How does a small protein hold on to a surface that is partly greasy, partly charged and partly loop? Our site on the ribosomal silencing factor RsfS poses that problem. Aromatic and aliphatic side chains from its helices and strands lie close to acids and lysines, so a binder has to cover the former without stranding the latter away from water.

Here is the target: MEDSVLSTEPQAAAAAASEAAEGAAKSRPTNMVLLERILSSLDDDKAEDVVQIDLRGKTAIADFMVIATGRSSRQVAGIAEKLTDRLKQEYGILSKVEGRDTGDWVLIDTGDVIVHLFRPEVREFYQIEKLWQPGMTPGQDGA

And here is our starting minibinder, 64 residues long: PPMEIVAVFNSKEEAKKRAEKLRKKYGDDYDVEIVKIDGQYKVLLIEKEAAKTYKFMLRYLLVQ

In silico complex, binder last:
């Protein structure tokens, strides 16, 4: 069931040569171009309940966060694999992927955009969107 | 929920003081973490069963 040896372990040799050639021939996408491509990749693979959060001015870790749902662990893993493959092929971007093994919550760091993919019940359970909502009054240290 | 935001501060130092108090009080069952978002320091209380998953996914946001 295994991925091609050429796409993961010898990444430095083969992928570096390919990416160097492509990087020299084309510029990196802007954050907006990258965001649009990520959103279209998710749409192509039927991700649901897609939410984007503008992180600019709120944190320095990325420009955008995208949160989406796949109906099963297998679909979540498939969406993640296709997204990372498309970004590598089209832009030479090497994404960092976490949580791939379970397919419950997969994080994909593409640089300017961080993508979170969840199964529906896992998304509802963790509710990470709350981190970015305006909330409690600062300085509630009066207890 | 396995994670709750229990306090918010504009000061990193105040958030750290609160986190330390919470660790002393709840540390047997919860991990206490701080994230910085939109200029604010949010203090999180995370159930230990969920803490590995949250820390793994939140490492990009955690305050030292």
């Amino acid at each position: 069931m295994e991925d091609s040896v050429l796409s993961t372990e010898p990444q430095a040799a083969a992928a570096a040569a390919s990416e160097a050639a492509e990087g020299a021939a084309k510029s990196r996408p802007t954050n907006m171009v990258l965001l649009e491509r990520i959103l279209s990749s998710l749409d192509d693979d039927k991700a649901e309940d897609v939410v984007q959060i503008d992180l600019r001015g709120k944190t320095a870790i990325a420009d955008f966060m995208v949160i989406a749902t796949g109906r099963s662990s297998r679909q979540v893993a498939g969406i993640a694999e296709k997204l990372t493959d498309r970004l590598k092929q089209e832009y030479g971007i090497l994404s960092k992927v976490e949580g791939r093994d379970t397919g419950d919550w997969v994080l994909i760091d593409t640089g300017d955009v961080i993508v979170h993919l969840f199964r529906p019940e896992v998304r509802e359970f963790y509710q990470i969107e709350k981190l970015w909502q305006p909330g409690m009054t600062p300085g509630q240290d009066g207890a | 929920p396995p994670m709750e935001i229990v306090a918010v501060f504009n000061s990193k130092e105040e958030a750290k003081k609160r986190a330390e108090k919470l660790r002393k009080k709840y540390g047997d069952d919860y991990d206490v973490e701080i994230v910085k978002i939109d200029g604010q320091y949010k203090v999180l209380l995370i159930e230990k069963e969920a803490a590995k998953t949250y820390k793994f996914m939140l490492r990009y946001l955690l305050v030292q």

Every structure and binding effect that follows is predicted by computer, and none has been measured at the bench.

At the outset, the binder's second helix lies across the target's W105, L107 and Y126, while its strands meet the target's L131 and the loop beyond. We compare each variant with the reference, the best design so far. Mutations are always in the binder, and the partners they touch belong to the target.

We begin in the second helix with A50Y and M57V. A50 only grazes Y126, while M57 rests on W105 and L107. The variant ranks higher and becomes the reference. Y50 now covers F125 and Y126, V57 keeps W105, and the binder's M3 gains a backbone hydrogen bond to K130. Filling the space beside the target's aromatic rings probably helps, though we cannot divide the credit between the mutations.

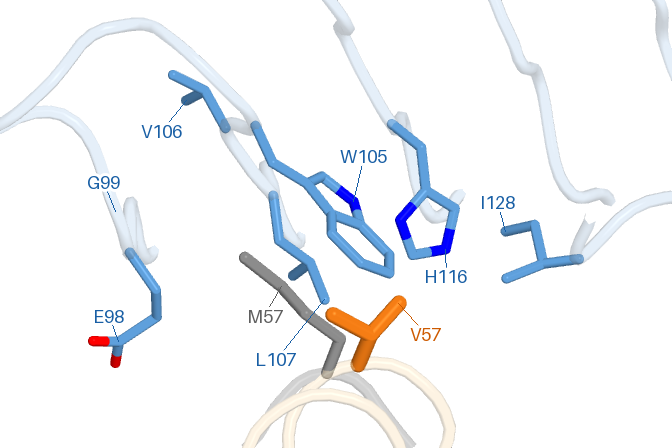
M57V near the target's W105 and L107, with the old side chain gray, the new one orange and target residues blue. Here and below, any dashes link polar atoms that lie close in one sampled model; only those that persist from model to model count as bonds in the text.

Next come I5Y, in the first strand, and T53Y, in the second helix. I5 lies against K130 and L131, and T53 against W105 and Y126. The result is a predicted loss. Y5 trades K130 for M136 and a hydrogen bond to the backbone of Q133, while Y53 finds no new partner. Either ring may be too bulky for its place.

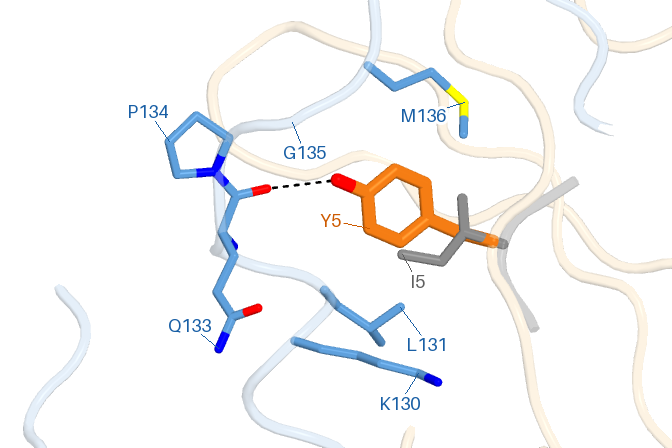
I5Y beside the target's K130, L131, Q133 and M136.

What about L44E with Y54I? L44, in the third strand, touches L131. Y54, in the second helix, meets Y126 and I128 and hydrogen-bonds to the backbone of Y126. This pair ranks lower. E44 hardly reaches L131, and I54 gives up both I128 and the hydrogen bond. A carboxylate is a poor neighbor for leucine, and isoleucine has no hydroxyl, so both changes plausibly cost something.

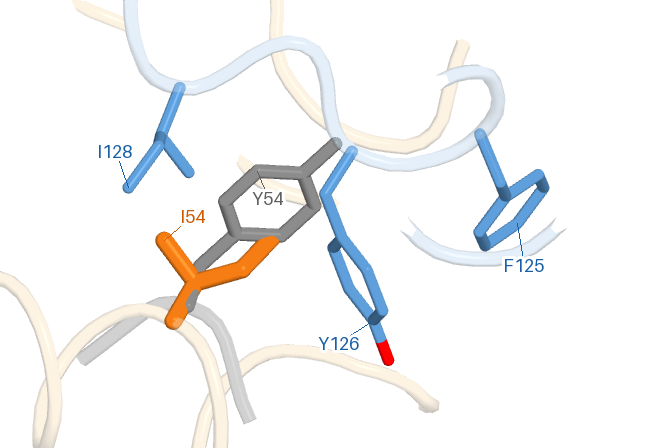
Y54I with the target's F125, Y126 and I128.

Now take R18H and Y50M. From the first helix, R18 forms a salt bridge with D141, while Y50 sits on F125 and Y126. We get a predicted loss. H18 still hydrogen-bonds to D141, and M50 keeps both aromatic partners. The cost may lie in replacing a charge pair with a mostly neutral histidine, or a rigid ring with a flexible chain.

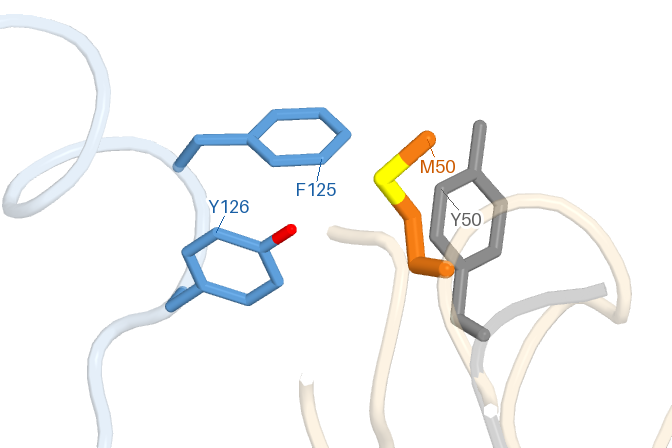
Y50M next to the target's F125 and Y126.

M3K, L44I and F56N arrive together. M3 contacts K130 and L131, L44 also meets L131, and F56, in the second helix, leans on E98. The variant ranks far lower. K3 stays on L131 but hydrogen-bonds to the backbone of Y126 and Q127 instead of K130. I44 leaves the interface, and N56 hydrogen-bonds to E98. The new polar contacts apparently fail to repay the lost nonpolar cover.

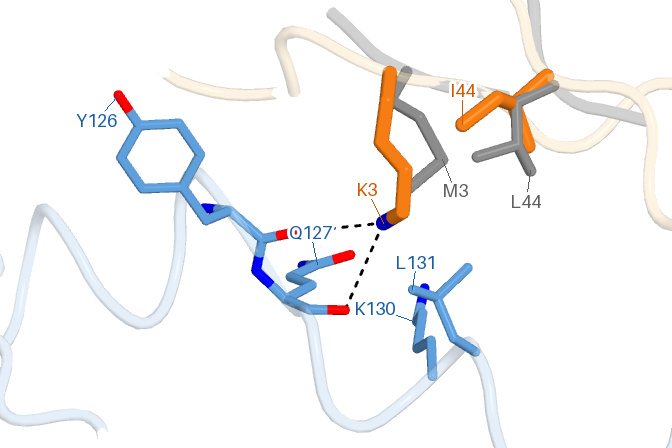
M3K and L44I around the target's Y126, Q127, K130 and L131.

Consider M3L with I37V. M3 lies along K130 and L131, and I37, in the second strand, against L131 and W132. The ranking is essentially unchanged, so the reference stays. L3 loses the side-chain packing but preserves the backbone bond to K130, and V37 keeps both partners. Perhaps that backbone bond matters more than the methionine itself.

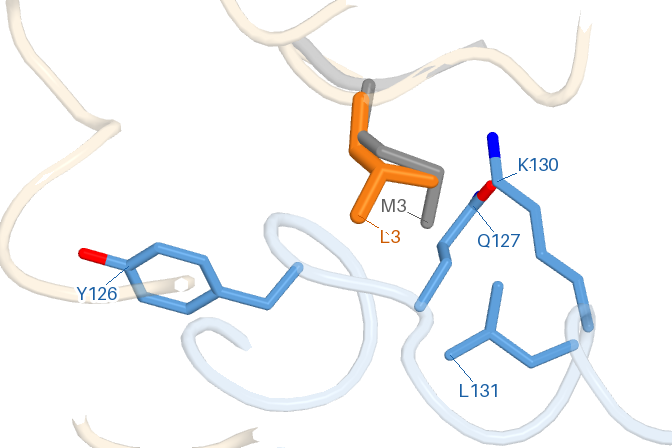
M3L alongside the target's K130 and L131.

We turn to K42G and T53R. K42 reaches from the third strand to hydrogen-bond with the backbone of L131, and T53 touches W105 and Y126. Here the predicted loss is large. G42 makes no lasting contact, R53 leaves the aromatics for a salt bridge with D104, and the binder's M3 lets go of K130. The new charge pair seems a poor exchange, and glycine may also loosen the strand.

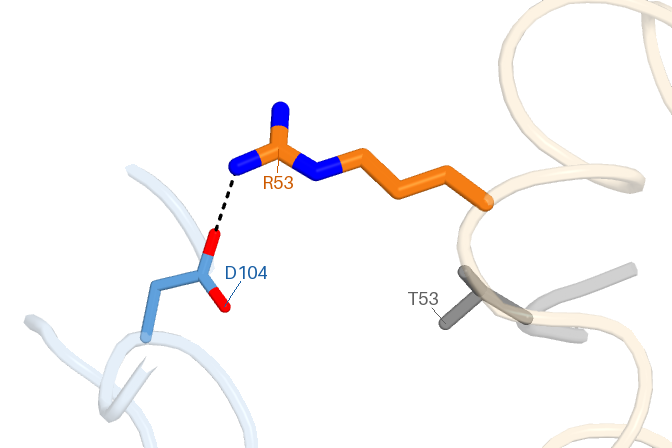
T53R near the target's D104, with the old binder laid onto the new pose.

Y50I and Y54M replace two tyrosines, the first lying on F125 and Y126, the second on Y126 and I128. The design ranks lower. I50 loses F125, while M54 adds W105 but cannot hydrogen-bond to the backbone of Y126. That suggests hydrophobicity alone does not reproduce what these tyrosines offer.

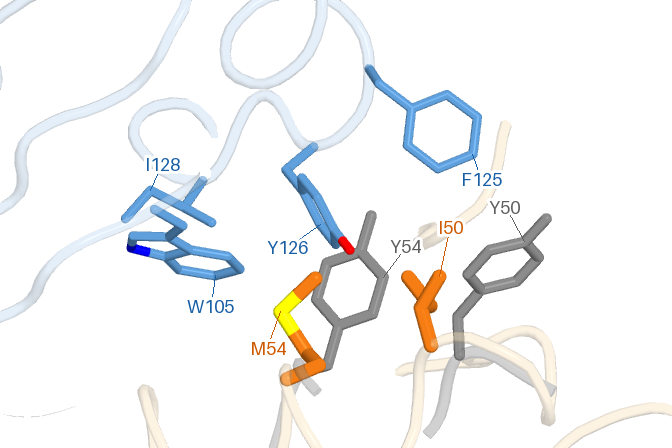
Y54M and Y50I among the target's W105, F125, Y126 and I128.

Another variant combines A7K, Y50L and R59K. A7, in the first strand, skims M136, Q140 and D141; Y50 covers F125 and Y126; and R59, in the second helix, brushes L107. Together they give a predicted loss. K7 forms a salt bridge with D141 and K59 with E98, yet L50 loses Y126 and the binder's V8 slips off P138. Lost packing may again outweigh added charge pairs.

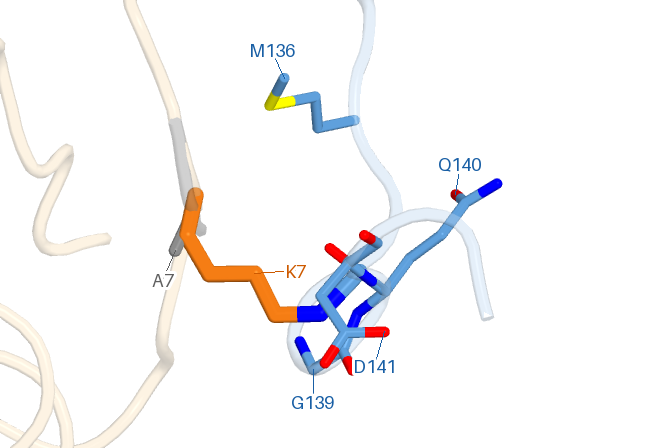
A7K by the target's M136, G139, Q140 and D141.

I5Y returns, this time with V6T. I5 touches K130 and L131, while V6 only skirts the target's loop around D141. This variant ranks below the reference. Y5 now contacts just M136, T6 has no steady partner, and the binder's F9 loses G139. Both variants carrying Y5 have fallen behind, which casts suspicion on the ring without isolating it.

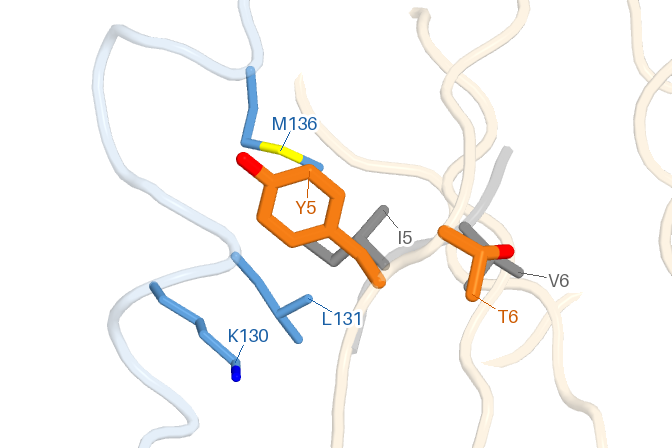
I5Y and V6T with the target's K130, L131 and M136.

Back in the second helix, we have T53K, Y54H and V57I. T53 meets W105 and Y126, Y54 meets Y126 and I128, and V57 rests on W105. The prediction is a loss. K53 and H54 both engage D104, and I57 spreads over E98, W105, V106 and L107. But the binder shifts on the target and its M3 parts from K130, so the local additions may come at the expense of the overall fit.

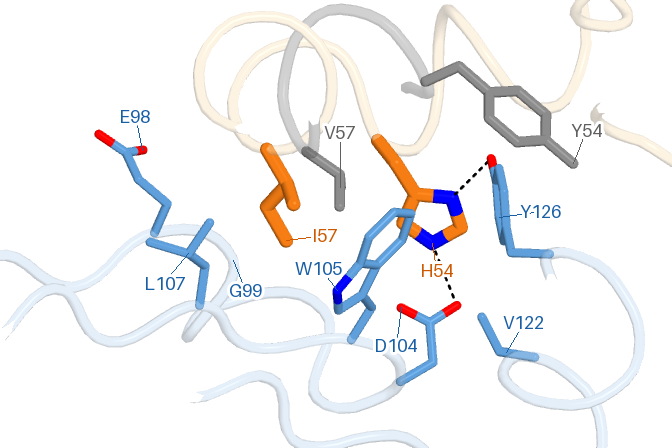
V57I and Y54H amid the target's E98, D104, W105, L107 and Y126.

What happens with Y50F, F56P and V57F? Y50 contacts F125 and Y126, F56 contacts E98, and V57 contacts W105. The combination ranks lower. F57 adds E98 and L107, but F50 retains only F125 and P56 loses touch with the target. Proline lacks the backbone hydrogen that a helix relies on, so distortion is one possible cause.

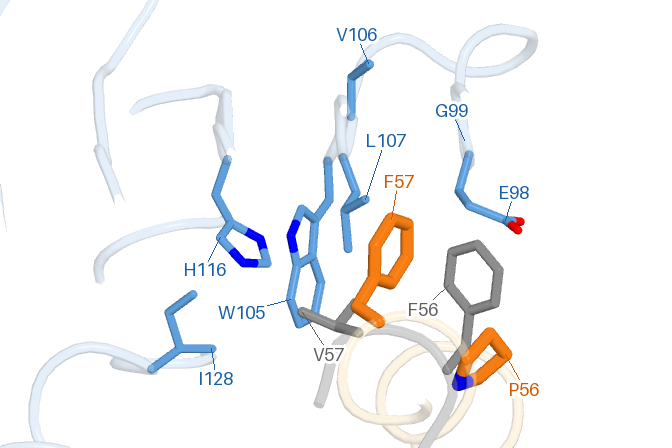
V57F and F56P near the target's E98, W105 and L107.

Now look at V6S, R18K and Y60F. V6 lies at the fringe of the target's loop, R18 pairs with D141, and Y60, late in the second helix, touches the target's I61 and hydrogen-bonds to D109. The outcome is about even, and we keep the reference. S6 gains a backbone hydrogen bond with G142, K18 preserves the salt bridge, and F60 keeps I61 without D109. These effects could be small, or could cancel.

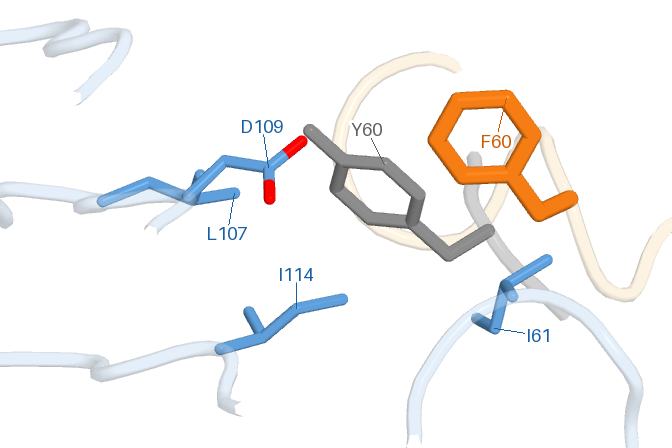
Y60F among the target's I61, L107, D109 and I114.

E4D and Q40V alter the first and third strands, where E4 lightly touches K130 and Q40 lightly touches P138. The variant ranks level with the reference and is set aside. Both new residues remain just as peripheral, which probably explains the indifference.

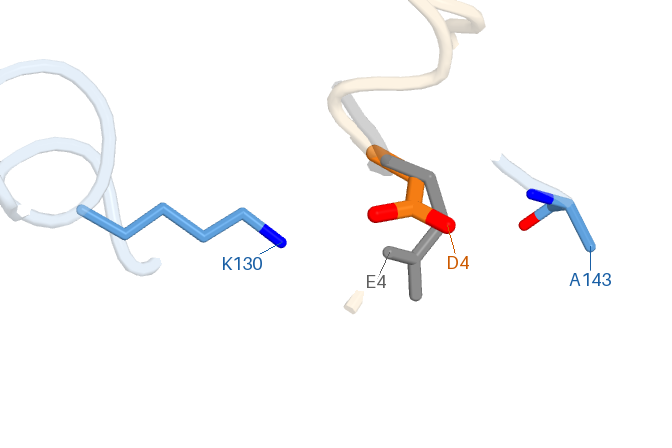
E4D with the target's K130 and A143.

Then come N10Y and F56H. N10, in the loop after the first strand, sits against P138, and F56 against E98. This is a predicted gain, and both mutations enter the reference. Y10 stays on P138, H56 adds a hydrogen bond to E98 while still lying against it, and the binder's R59 forms a salt bridge with that same acid. Tyrosine often stacks well on proline, and histidine may suit E98 by combining packing with polarity, where the earlier asparagine offered only the hydrogen bond. Either mutation could be responsible.

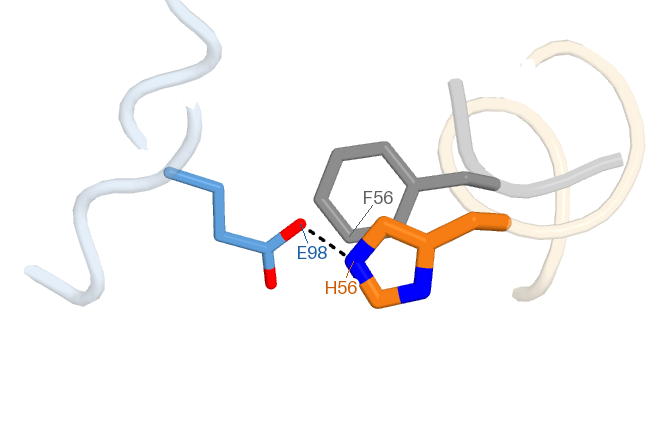
F56H beside the target's E98.

E13K, E33K and H56K introduce three lysines. E13, in the first helix, and E33, in the second strand, have no regular partner, while H56 engages E98. The variant ranks higher, and we carry all three forward. K56 lies along W105 and L107 and hydrogen-bonds to the backbone of W105, while the binder's V57 gains H116 and I128. Lysine's long carbon chain and polar tip plausibly suit this spot. K13 and K33 still make no steady contact, so any contribution from them, perhaps through overall charge, is invisible in the contacts.

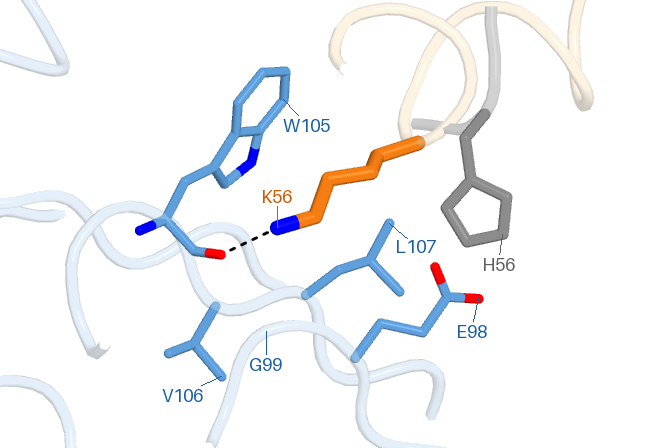
H56K near the target's E98, W105 and L107.

In the first strand, we try I5V, V8Y and F9Y. I5 now touches K130, V8 fits against M136 and P138 with a backbone hydrogen bond to G139, and F9 rests on G139. A predicted loss follows. V5 keeps K130, but Y8 exchanges its old contacts for G135 and Q140, and Y9 scarcely reaches G139. The larger residue at position 8 may push the strand and the target's loop out of alignment.

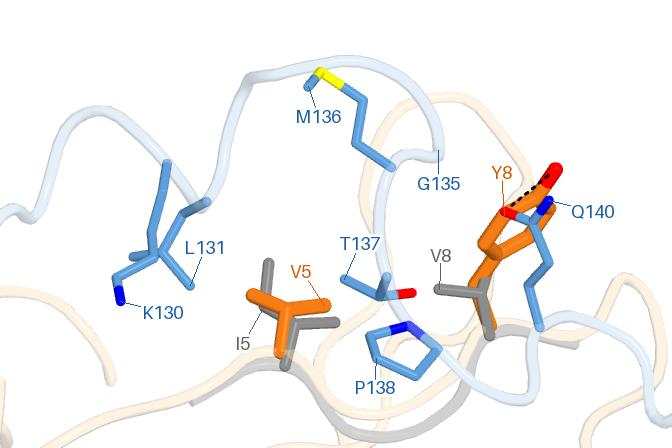
V8Y and I5V with the target's K130, G135, M136, P138 and Q140.

Take E4K, K56R and L58P. In this reference E4 has a salt bridge with K130, K56 engages W105 and L107, and the binder's L58 grazes L131. The design ranks far lower. K4 and P58 have no stable partners, R56 makes only glancing contact, and the binder's M3 detaches from K130. Charge repulsion at K130, a poorly seated arginine and a proline within the helix are all plausible causes.

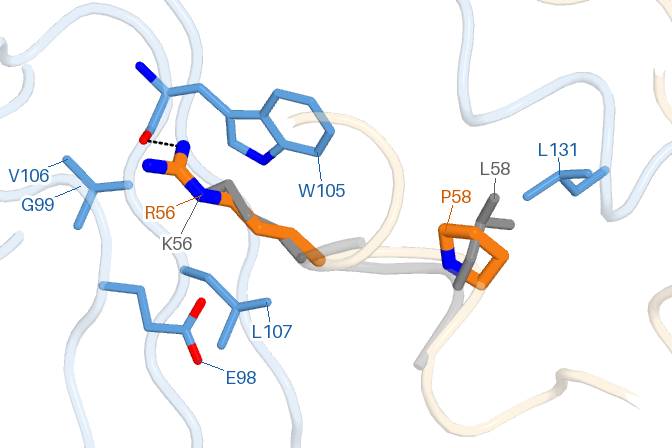
K56R and L58P around the target's E98, W105, L107 and L131.

P2W, E14T and Y50I span the amino terminus and both helices. P2 and Y50 share F125 and Y126, and E14 lies against D141. The result is a large predicted loss. W2 and I50 keep both aromatics, and W2 even hydrogen-bonds to the backbone of Y126. However, T14 leaves D141, and the binder's E4 and I5 lose K130. Tryptophan may crowd the start of the first strand, although Y50I has appeared in a losing variant before.

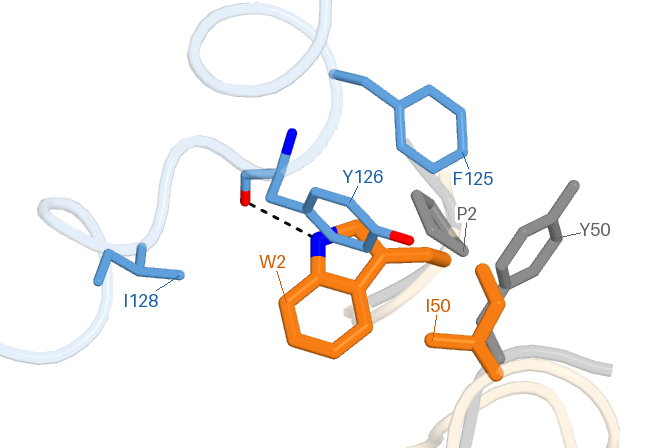
P2W and Y50I beside the target's F125, Y126 and I128.

The best design overall is therefore the one with the three added lysines. It carries N10Y, E13K, E33K, A50Y, F56K and M57V relative to the start, ranks far above that start, and has a confidently predicted interface.

Its sequence is: PPMEIVAVFYSKKEAKKRAEKLRKKYGDDYDVKIVKIDGQYKVLLIEKEYAKTYKKVLRYLLVQ

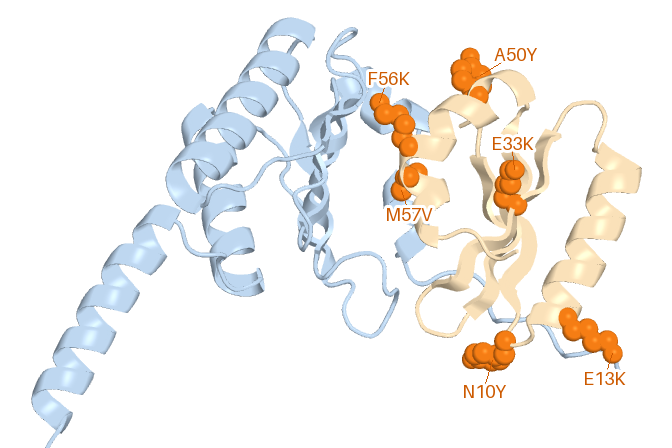
The final complex, with the target pale blue, the binder pale orange and side chains that differ from the start as orange spheres.

So what does this target want? Since the mutations come in groups, each preference is an inference. Along the binder's second helix, the predictions favor tyrosine at 50 over the target's F125 and Y126, and tyrosine at 54 to reach the backbone of Y126. They favor compact threonine and valine at 53 and 57 beside the target's W105, lysine at 56 along W105 and L107, and an aromatic ring at 60 against I61.

In the binder's strands, they favor nonpolar side chains at 3, 37 and 44 around the target's L131, lysine at 42 for its backbone, and an acid at 4 near K130. Backbone hydrogen bonds from binder positions 3 and 8 to the target's K130 and G139 look worth preserving, with valine at 8 and tyrosine at 10 against P138.

The predictions discourage proline in the second helix, glycine at 42, bulky rings at 2, 5 and 8, and new salt bridges that come at the price of existing packing.